# A helical minibinder on a tardigrade chitin-binding protein

The starting design was a 76-residue minibinder that laid its first and third helices against a chitin-binding type-2 domain-containing protein from the tardigrade Hypsibius exemplaris. Every structure and outcome here came from computation, with nothing measured in a lab.

Target sequence: MQGTVIVLATIFGVAYAGNVNGNQQPKLWDALSMLRGKTALTAEEIQAVVPNAVAGTDYPNLLVIPTPRTIQCDTNKPGFYADSSAQGRCQVYDRCDINGRLTSYLCPAATLFNQITLVCDWFFNVDCSQSSQFADYSNSRLYQGKDVVFLDTPPEGNQASSPTII

Starting binder: MTPIEKMNKIKSKMLSLMQEYADKVTSENKKELKEEWIDEMKREAKKVFSEEQAKQFLAMAESYFTLFEVLVESNE

Predicted structure:
């Protein structure tokens, strides 16, 4: 049953890529939950996590942007890209402009680039290993034509879950 | 409130205001709206941050300013 093994591998690969499929793309709050990979922390939980977090272990503590940059900008895919490699650990992120020019940035300590919101966010809101799958999700929304919808409006029933961006 | 809780509250407001301002931007008003958004963010930060905390806010805010610049360019 060689086809079963191939299908399972393809299905798993498509399933992860399917989170960024065209008209089946997740809404902002669902995408943020997937990138976080756990239940959003309450204010009390954040108070406990931050004093116990170890710089360089629980989050990277880079002081400079590693050079040379290995990303090569594709002029067909402008936008922002977390550097999810071992060098950047999502504390570094790169901007590719429409002309393929590269600019690199460093998030401040205890923050990582959030590939969905395209801003720096607390380390506990970003599972860096999940970032690359969301690059097309966020960047396509950034440069879409007519009536660009960068941030979806949360459903009324999910107003309480909006704190996940916090 | 802890410094981190204050930053999280400001962060959420920064994202909400960024989208609101980006929805209104035109080529004629983009400089004025960018200045307004920055001023609004500074006012919100002053409500909750000490001088020392403001340094962390400015460092964090750089990513928001970079994103706002791109959103303004997209909407021209």
């Amino acid at each position: 049953m060689q086809g079963t093994v191939i299908v399972l591998a393809t299905i798993f690969g498509v399933a992860y890529a399917g989170n960024v499929n065209g008209n089946q793309q997740p809404k902002l709050w669902d995408a943020l939950s997937m990138l976080r990979g756990k239940t959003a922390l309450t204010a009390e939980e954040i108070q406990a996590v931050v004093p116990n977090a170890v710089a360089g272990t629980d989050y990277p503590n880079l002081l400079v942007i590693p050079t040379p940059r290995t990303i090569q900008c594709d002029t067909n895919k402008p936008g922002f890209y977390a550097d999810s490699s071992a060098q950047g650990r999502c504390q570094v992120y790169d901007r590719c402009d429409i002309n393929g020019r590269l600019t690199s940035y460093l998030c401040p300590a205890a923050t990582l680039f959030n590939q969905i919101t395209l801003v720096c966010d607390w380390f506990f809101n970003v599972d860096c290993s999940q970032s690359s799958q969301f690059a097309d999700y966020s960047n396509s929304r950034l440069y879409q034509g007519k009536d660009v919808v960068f941030l979806d409006t949360p459903p009324e029933g999910n107003q309480a879950s909006s704190p996940t961006i916090i | 409130m802890t410094p981190i809780e204050k930053m999280n509250k400001i962060k959420s407001k920064m994202l909400s205001l960024m989208q609101e301002y980006a929805d209104k931007v035109t080529s004629e008003n983009k400089k004025e709206l960018k200045e307004e958004w920055i001023d609004e963010m500074k006012r919100e930060a002053k409500k909750v941050f000490s001088e020392e905390q403001a340094k962390q806010f400015l460092a964090m805010a750089e990513s928001y300013f970079t994103l706002f610049e791109v959103l303004v360019e997209s909407n021209e």

On helix 1, the binder's Ile4, Met7 and Asn8 gathered around target Trp122, while Lys11 formed a salt bridge with target Asp121. Helix 3 set Thr66, Leu67, Val70 and Leu71 along a largely nonpolar target surface that included Phe80, Leu118, Val119 and Leu142. Binder Ser63 hydrogen-bonded to the backbone of target Cys120, and Glu73 paired with target Arg95.

A script chose the swaps, all on the binder. Each variant was built from, and compared with, the best design so far: the incumbent.

## Helix 3 and the surface around target Leu118

The first variant combined Met18→Leu with Leu67→Gln. Met18 had no lasting contact, whereas Leu67 rested on target Leu118 and Val119. The pair was predicted to be strongly deleterious and was dropped. No reliable bound arrangement emerged, possibly because a polar amide gave up water without finding hydrogen-bond partners among those hydrocarbon side chains.

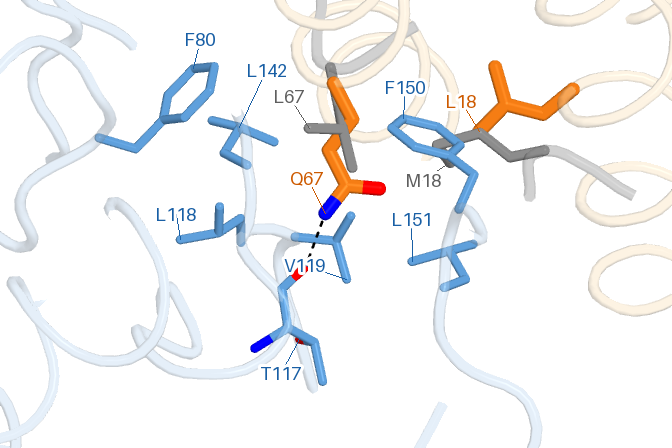
Leu67→Gln and Met18→Leu, with old side chains in gray, new ones in orange, and target residues including Leu118, Val119 and Phe150 in blue. Throughout, dashed lines are the polar contacts of just the one model drawn; the text follows the consensus of the predictions, so the two can differ.

Next came Gln19→Lys and Leu71→Glu. Gln19 had hydrogen-bonded to the backbone of target Leu151, and Leu71 had leaned on target Leu142 and Phe150. The calculation heavily disfavored this variant and could not place it with confidence. A carboxylate against nonpolar residues was a plausible cause, though the lysine may have contributed.

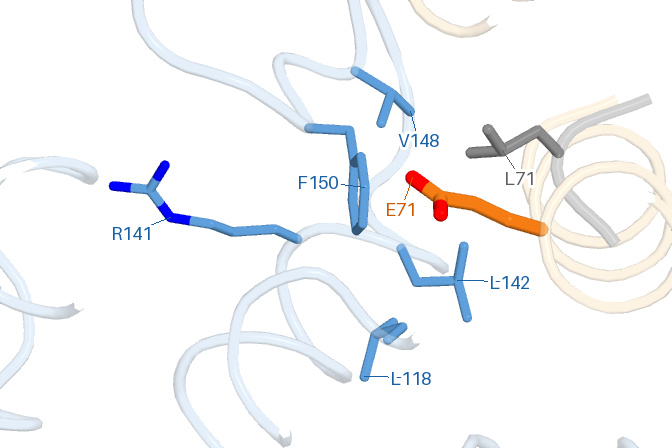
Leu71→Glu, overlaid on the earlier design's pose, near target Leu142, Val148 and Phe150.

Ala22→Val changed a residue with no regular partner, while the accompanying Thr66→Ile changed one lying against target Phe80 and Tyr105. The modelled interface improved, and this variant became the incumbent. Ile66 kept the same aromatic neighbors, which may suit a hydrocarbon better than a hydroxyl. Val22 still had no steady contact, but its effect could not be separated. Binder Leu71 and Ser74 lost their links to target Leu142.

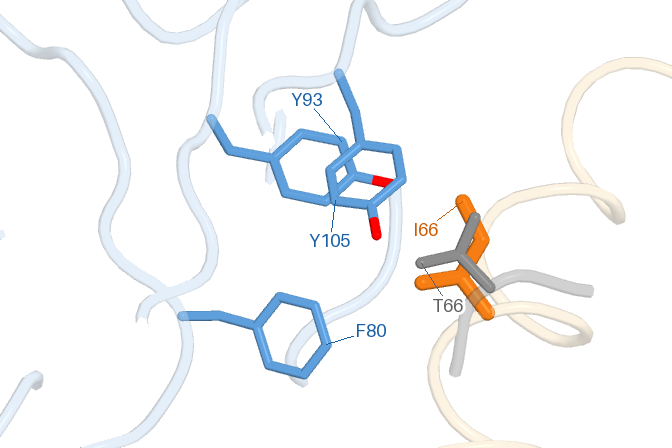
Thr66→Ile beside target Phe80, Tyr93 and Tyr105.

Another variant paired Ala59→Gly with Leu67→Pro. In the incumbent, Ala59 grazed target Pro108, and Leu67 nestled among target Leu118, Val119 and Phe150. The swaps were predicted to impair binding severely, and no dependable complex was found. Glycine and proline both tend to destabilize helices, so helix 3 itself may have suffered.

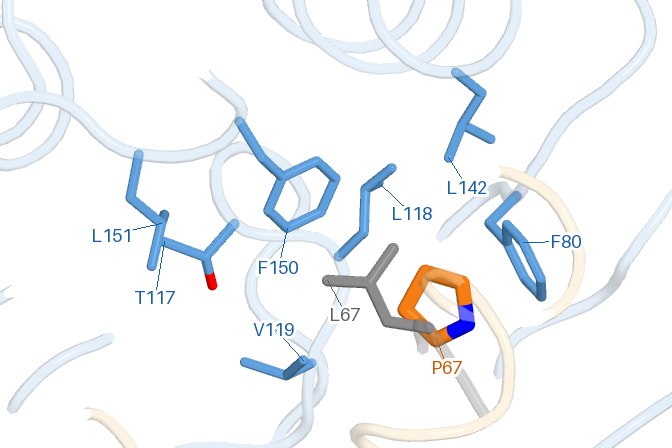
Leu67→Pro with target residues including Leu118, Val119 and Phe150.

Leu15→Ile, Gln19→Arg, Leu67→Asp and Leu71→His were tried together. Leu15 had brushed target Leu151, whose backbone bonded to Gln19. Leu67 had covered target Leu118 and Val119 and shared target Phe150 with Leu71. The set was computed to be highly unfavorable, leaving the binder's position uncertain. As in the earlier variants at 67 and 71, losing nonpolar leucines was a likely factor.

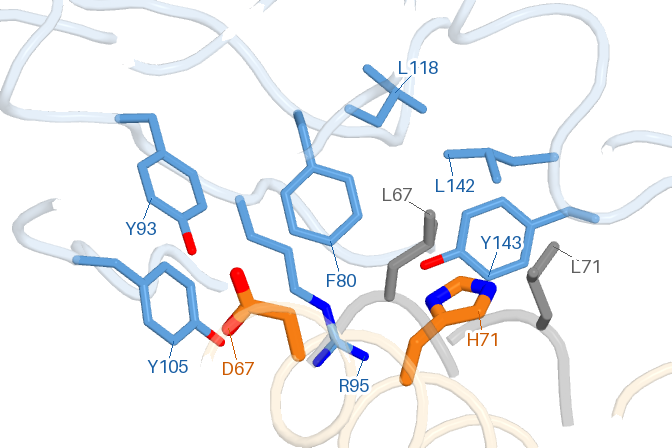
Leu67→Asp and Leu71→His, superimposed on the earlier design's pose, with target Phe80, Leu118 and Leu142.

## The binder's ends and target Trp122

The next swaps were Asn8→Asp, Phe49→Leu, Glu62→Gln and Ser74→Ala. Of the old residues, only Ser74 consistently touched the target in the incumbent, resting on target Tyr143 and bonding to its backbone. The combination was predicted to be beneficial, and all four swaps were carried forward.

Asp8 hydrogen-bonded to target Trp122 and touched target Ile165, while Ala74 stayed against Tyr143. The binder's Val25 backbone bonded to target Lys146 and Leu71 regained target Leu142, though Val70 left target Tyr143. A carboxylate is a good acceptor for tryptophan's ring NH, making Asp8 a plausible contributor, although it was never tested alone.

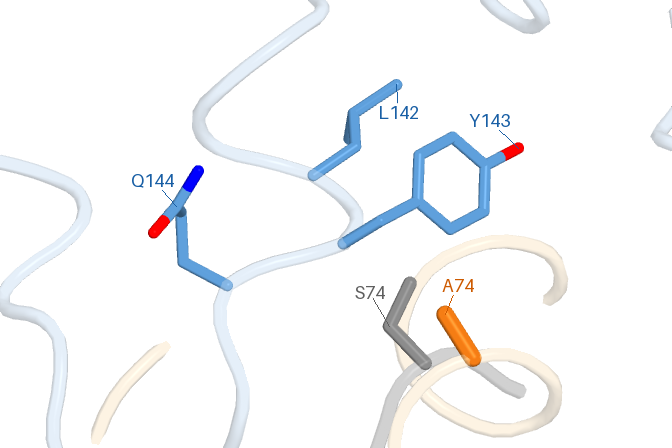
Ser74→Ala next to target Leu142, Tyr143 and Gln144.

Ile4→Gln arrived with Ser12→Pro, Met60→Leu and Ile66→Lys. Ile4 had sat among target Ile46, Val50 and Trp122, and Ser12 had skimmed target Ile165. Met60 had spanned target Pro108, Thr111 and Trp122, while Ile66 lay on target Phe80 and Tyr105. The modelled interface deteriorated sharply.

Gln4 retained only Ile46, Leu60 scarcely reached Pro108 and Thr111, and Pro12 had no steady partner, although Lys66 kept its aromatic neighbors. Binder Met7 and Asp8 also parted from target Trp122. Loosening around that ring probably mattered, as might a proline within helix 1.

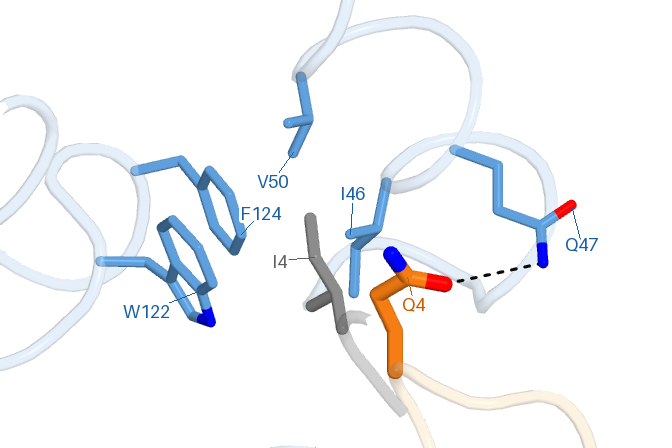
Ile4→Gln with target Ile46, Val50 and Trp122.

Ile4→Val shortened the side chain that met target Ile46, Val50 and Trp122, and came with Lys30→Leu at a noncontacting site on helix 2. This variant was strongly disfavored by the calculation. The binder shifted, putting Val4 against target Ala43, Gln47 and Ile166, and Met7 and Asp8 again lost target Trp122. Isoleucine's extra carbon may have helped seat helix 1.

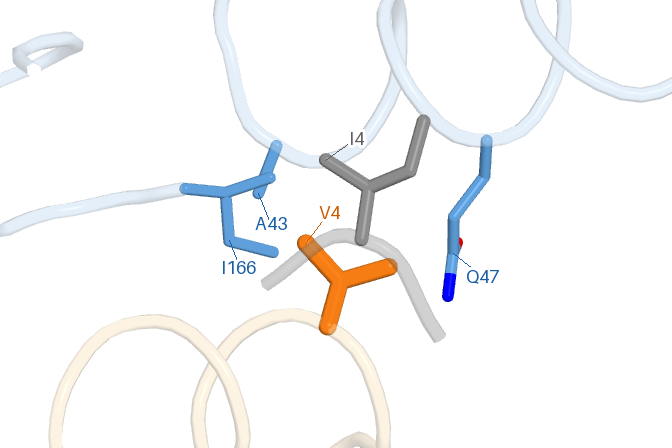
Ile4→Val, with the old binder overlaid on the new pose, near target Ala43, Gln47 and Ile166.

## Around target Val119 and Lys146

Lys24→Ser and Tyr64→Trp followed. Lys24 had only a glancing contact with target Lys146, and Tyr64 lay on target Val119. The pair was computed to be favorable and gave a new incumbent. Trp64 stayed on Val119, and Ser24 had no lasting contact. Binder Lys11 gained a hydrogen bond to the backbone of target Cys120, while Val25 lost its bond to target Lys146. A broader ring over the valine could have helped, as could less repulsion between lysines.

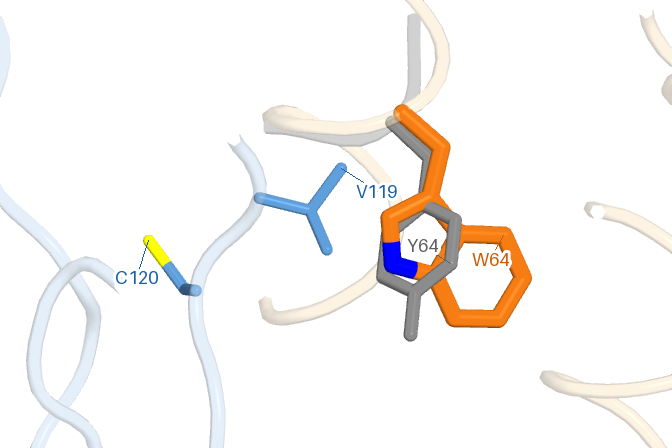
Tyr64→Trp beside target Val119 and Cys120.

Leu15→Tyr replaced a residue just within reach of target Val119, and Ile66→Val trimmed the one on target Phe80 and Tyr105. Together they were predicted to impair binding greatly. Tyr15 reached target Thr117 and Leu151, and Val66 kept its partners. However, binder Lys11 lost target Cys120 and Asp121, and Met7 lost target Trp122. The bulky tyrosine may have gained its contacts by nudging helix 1 away from more useful ones.

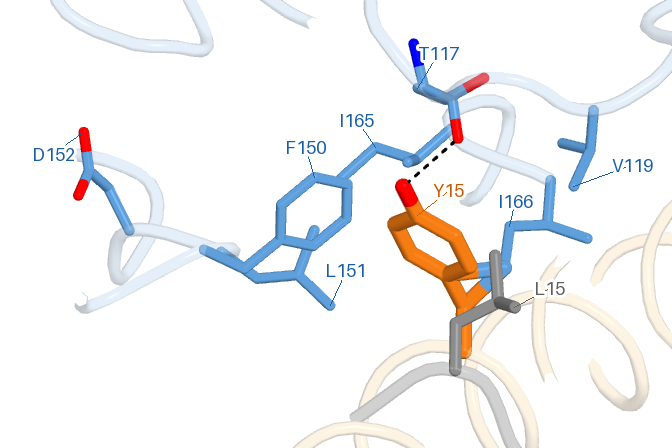
Leu15→Tyr with target Thr117, Val119 and Leu151.

Tyr21→Lys and Lys42→Tyr both altered residues without steady target contacts. The calculation disfavored the variant, so the incumbent stood. Neither new residue engaged the target. Binder Gln19 gained bonds to the backbone of target Phe150 and Leu151, while Lys11 lost target Cys120 and Met60 lost target Pro108. These mixed changes did not clearly explain the result.

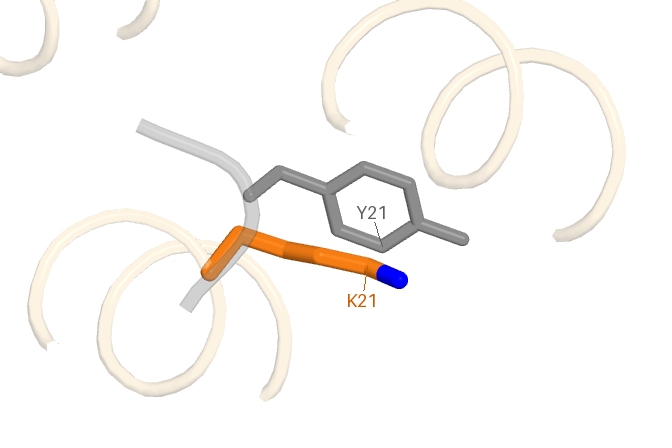
Tyr21→Lys, with no target residue close enough to be drawn.

A further variant carried Glu5→Gly, Leu15→Asn, Asp23→Leu and Gln56→Trp. Glu5 had rested on target Ala43 and Asp23 on target Lys146, while Leu15 and Gln56 had grazed target Val119 and Trp122, respectively. The modelled interface deteriorated badly.

In the shifted complex, Asn15 hydrogen-bonded to target Thr164 and Trp56 met target Trp122, but Gly5 lost contact and Leu23 hardly reached Lys146. Binder Lys11 again let go of target Cys120 and Asp121, a loss the new contacts apparently did not offset.

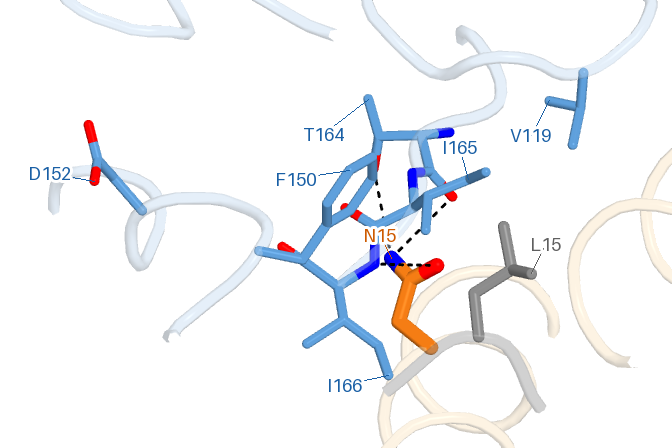
Leu15→Asn near target Val119, Asp152 and Thr164.

## Between target Ile46 and Pro108

Ile4→Val returned, this time with Met60→Phe. Both old residues touched target Trp122, with Ile4 also meeting target Ile46 and Val50, and Met60 target Pro108 and Thr111. The pair was predicted to be highly deleterious. The binder moved, and although Phe60 kept methionine's neighbors, Val4 merely brushed Ile46. Binder Met7 lost Trp122, and Lys11 its bond to target Cys120. A smaller side chain at 4 and a stiffer one at 60 could each have disturbed the fit.

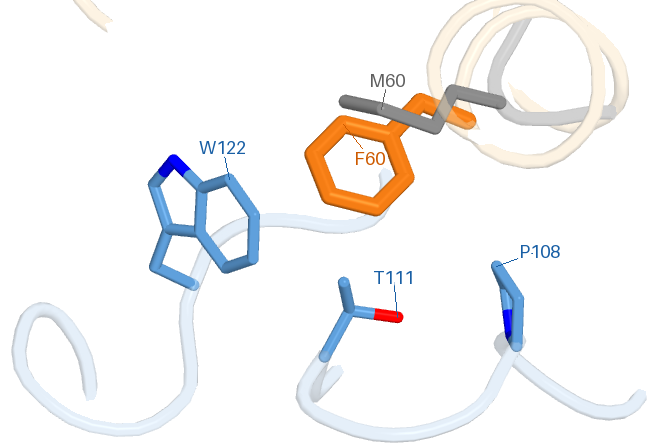
Met60→Phe against target Pro108, Thr111 and Trp122.

Met60→Phe was then paired with Lys42→Tyr, again replacing the methionine on target Pro108, Thr111 and Trp122, along with a noncontacting lysine. The result was computed to be very unfavorable. Phe60 held the same partners, but the binder shifted, and its Ile4, Met7 and Asp8 all separated from target Trp122. Movement in both Phe60 variants suggested that a rigid ring fitted poorly here, though neither isolated it.

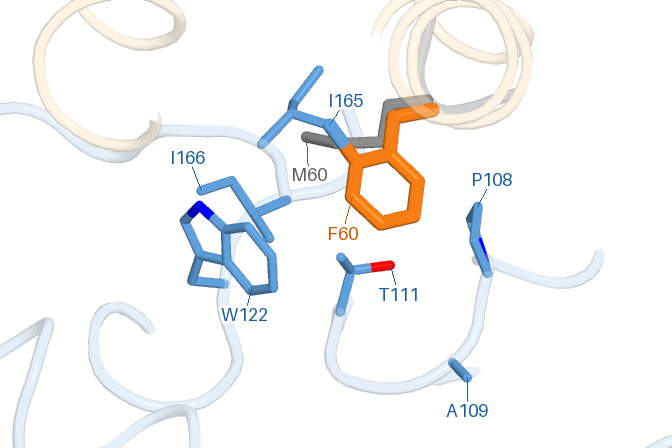
Met60→Phe with target Pro108, Ala109, Thr111 and Trp122.

Ile4→Trp, Gln56→Ile, Val70→Tyr and Glu73→Arg changed both ends of the interface. Ile4 had contacted target Ile46, Val50 and Trp122, the last also grazed by Gln56. Val70 had sat among target Phe80, Arg95 and Leu142, and Glu73 had paired with that arginine. The calculation strongly disfavored the set and found no convincing placement. Large rings may have crowded both sites, and Arg73 would have faced a like charge.

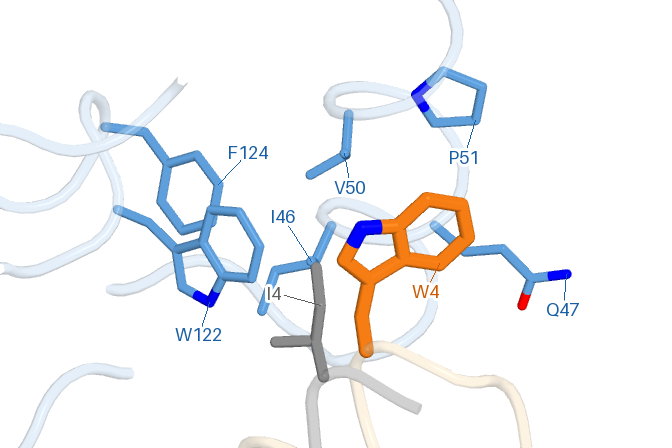
Ile4→Trp near target Ile46, Val50 and Trp122.

## The whole interface

The best design was the variant that introduced Lys24→Ser and Tyr64→Trp. It also carried Asn8→Asp, Ala22→Val, Phe49→Leu, Glu62→Gln, Thr66→Ile and Ser74→Ala. Together these swaps were predicted to improve binding greatly over the start, and the interface was modelled with confidence.

Final binder: MTPIEKMDKIKSKMLSLMQEYVDSVTSENKKELKEEWIDEMKREAKKVLSEEQAKQFLAMAQSWFILFEVLVEANE

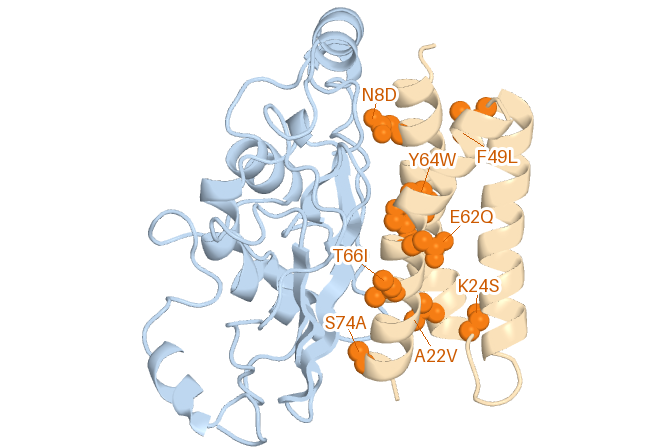
The final complex, with the target in pale blue, the binder in pale orange and side chains that differ from the start as orange spheres.

Because swaps always came in groups, the lessons for single positions remained inferences. The predictions favored a close fit around target Trp122: isoleucine at binder position 4, flexible methionines at 7 and 60, and a hydrogen-bond acceptor such as aspartate at 8. Along helix 3, they favored tryptophan at 64 over target Val119, isoleucine at 66 on target Phe80 and Tyr105, leucines at 67 and 71, and compact side chains at 70 and 74. The favored designs also kept binder Lys11 for target Asp121, Glu73 for target Arg95, and Ser63 for the backbone of target Cys120.

The predictions went against variants with polar or charged residues at 67 or 71, prolines within the contacting helices, phenylalanine at 60, or any tested replacement for Ile4 or Leu15. They favored preserving the contacts around target Asp121 and Trp122 over trading them for new ones elsewhere.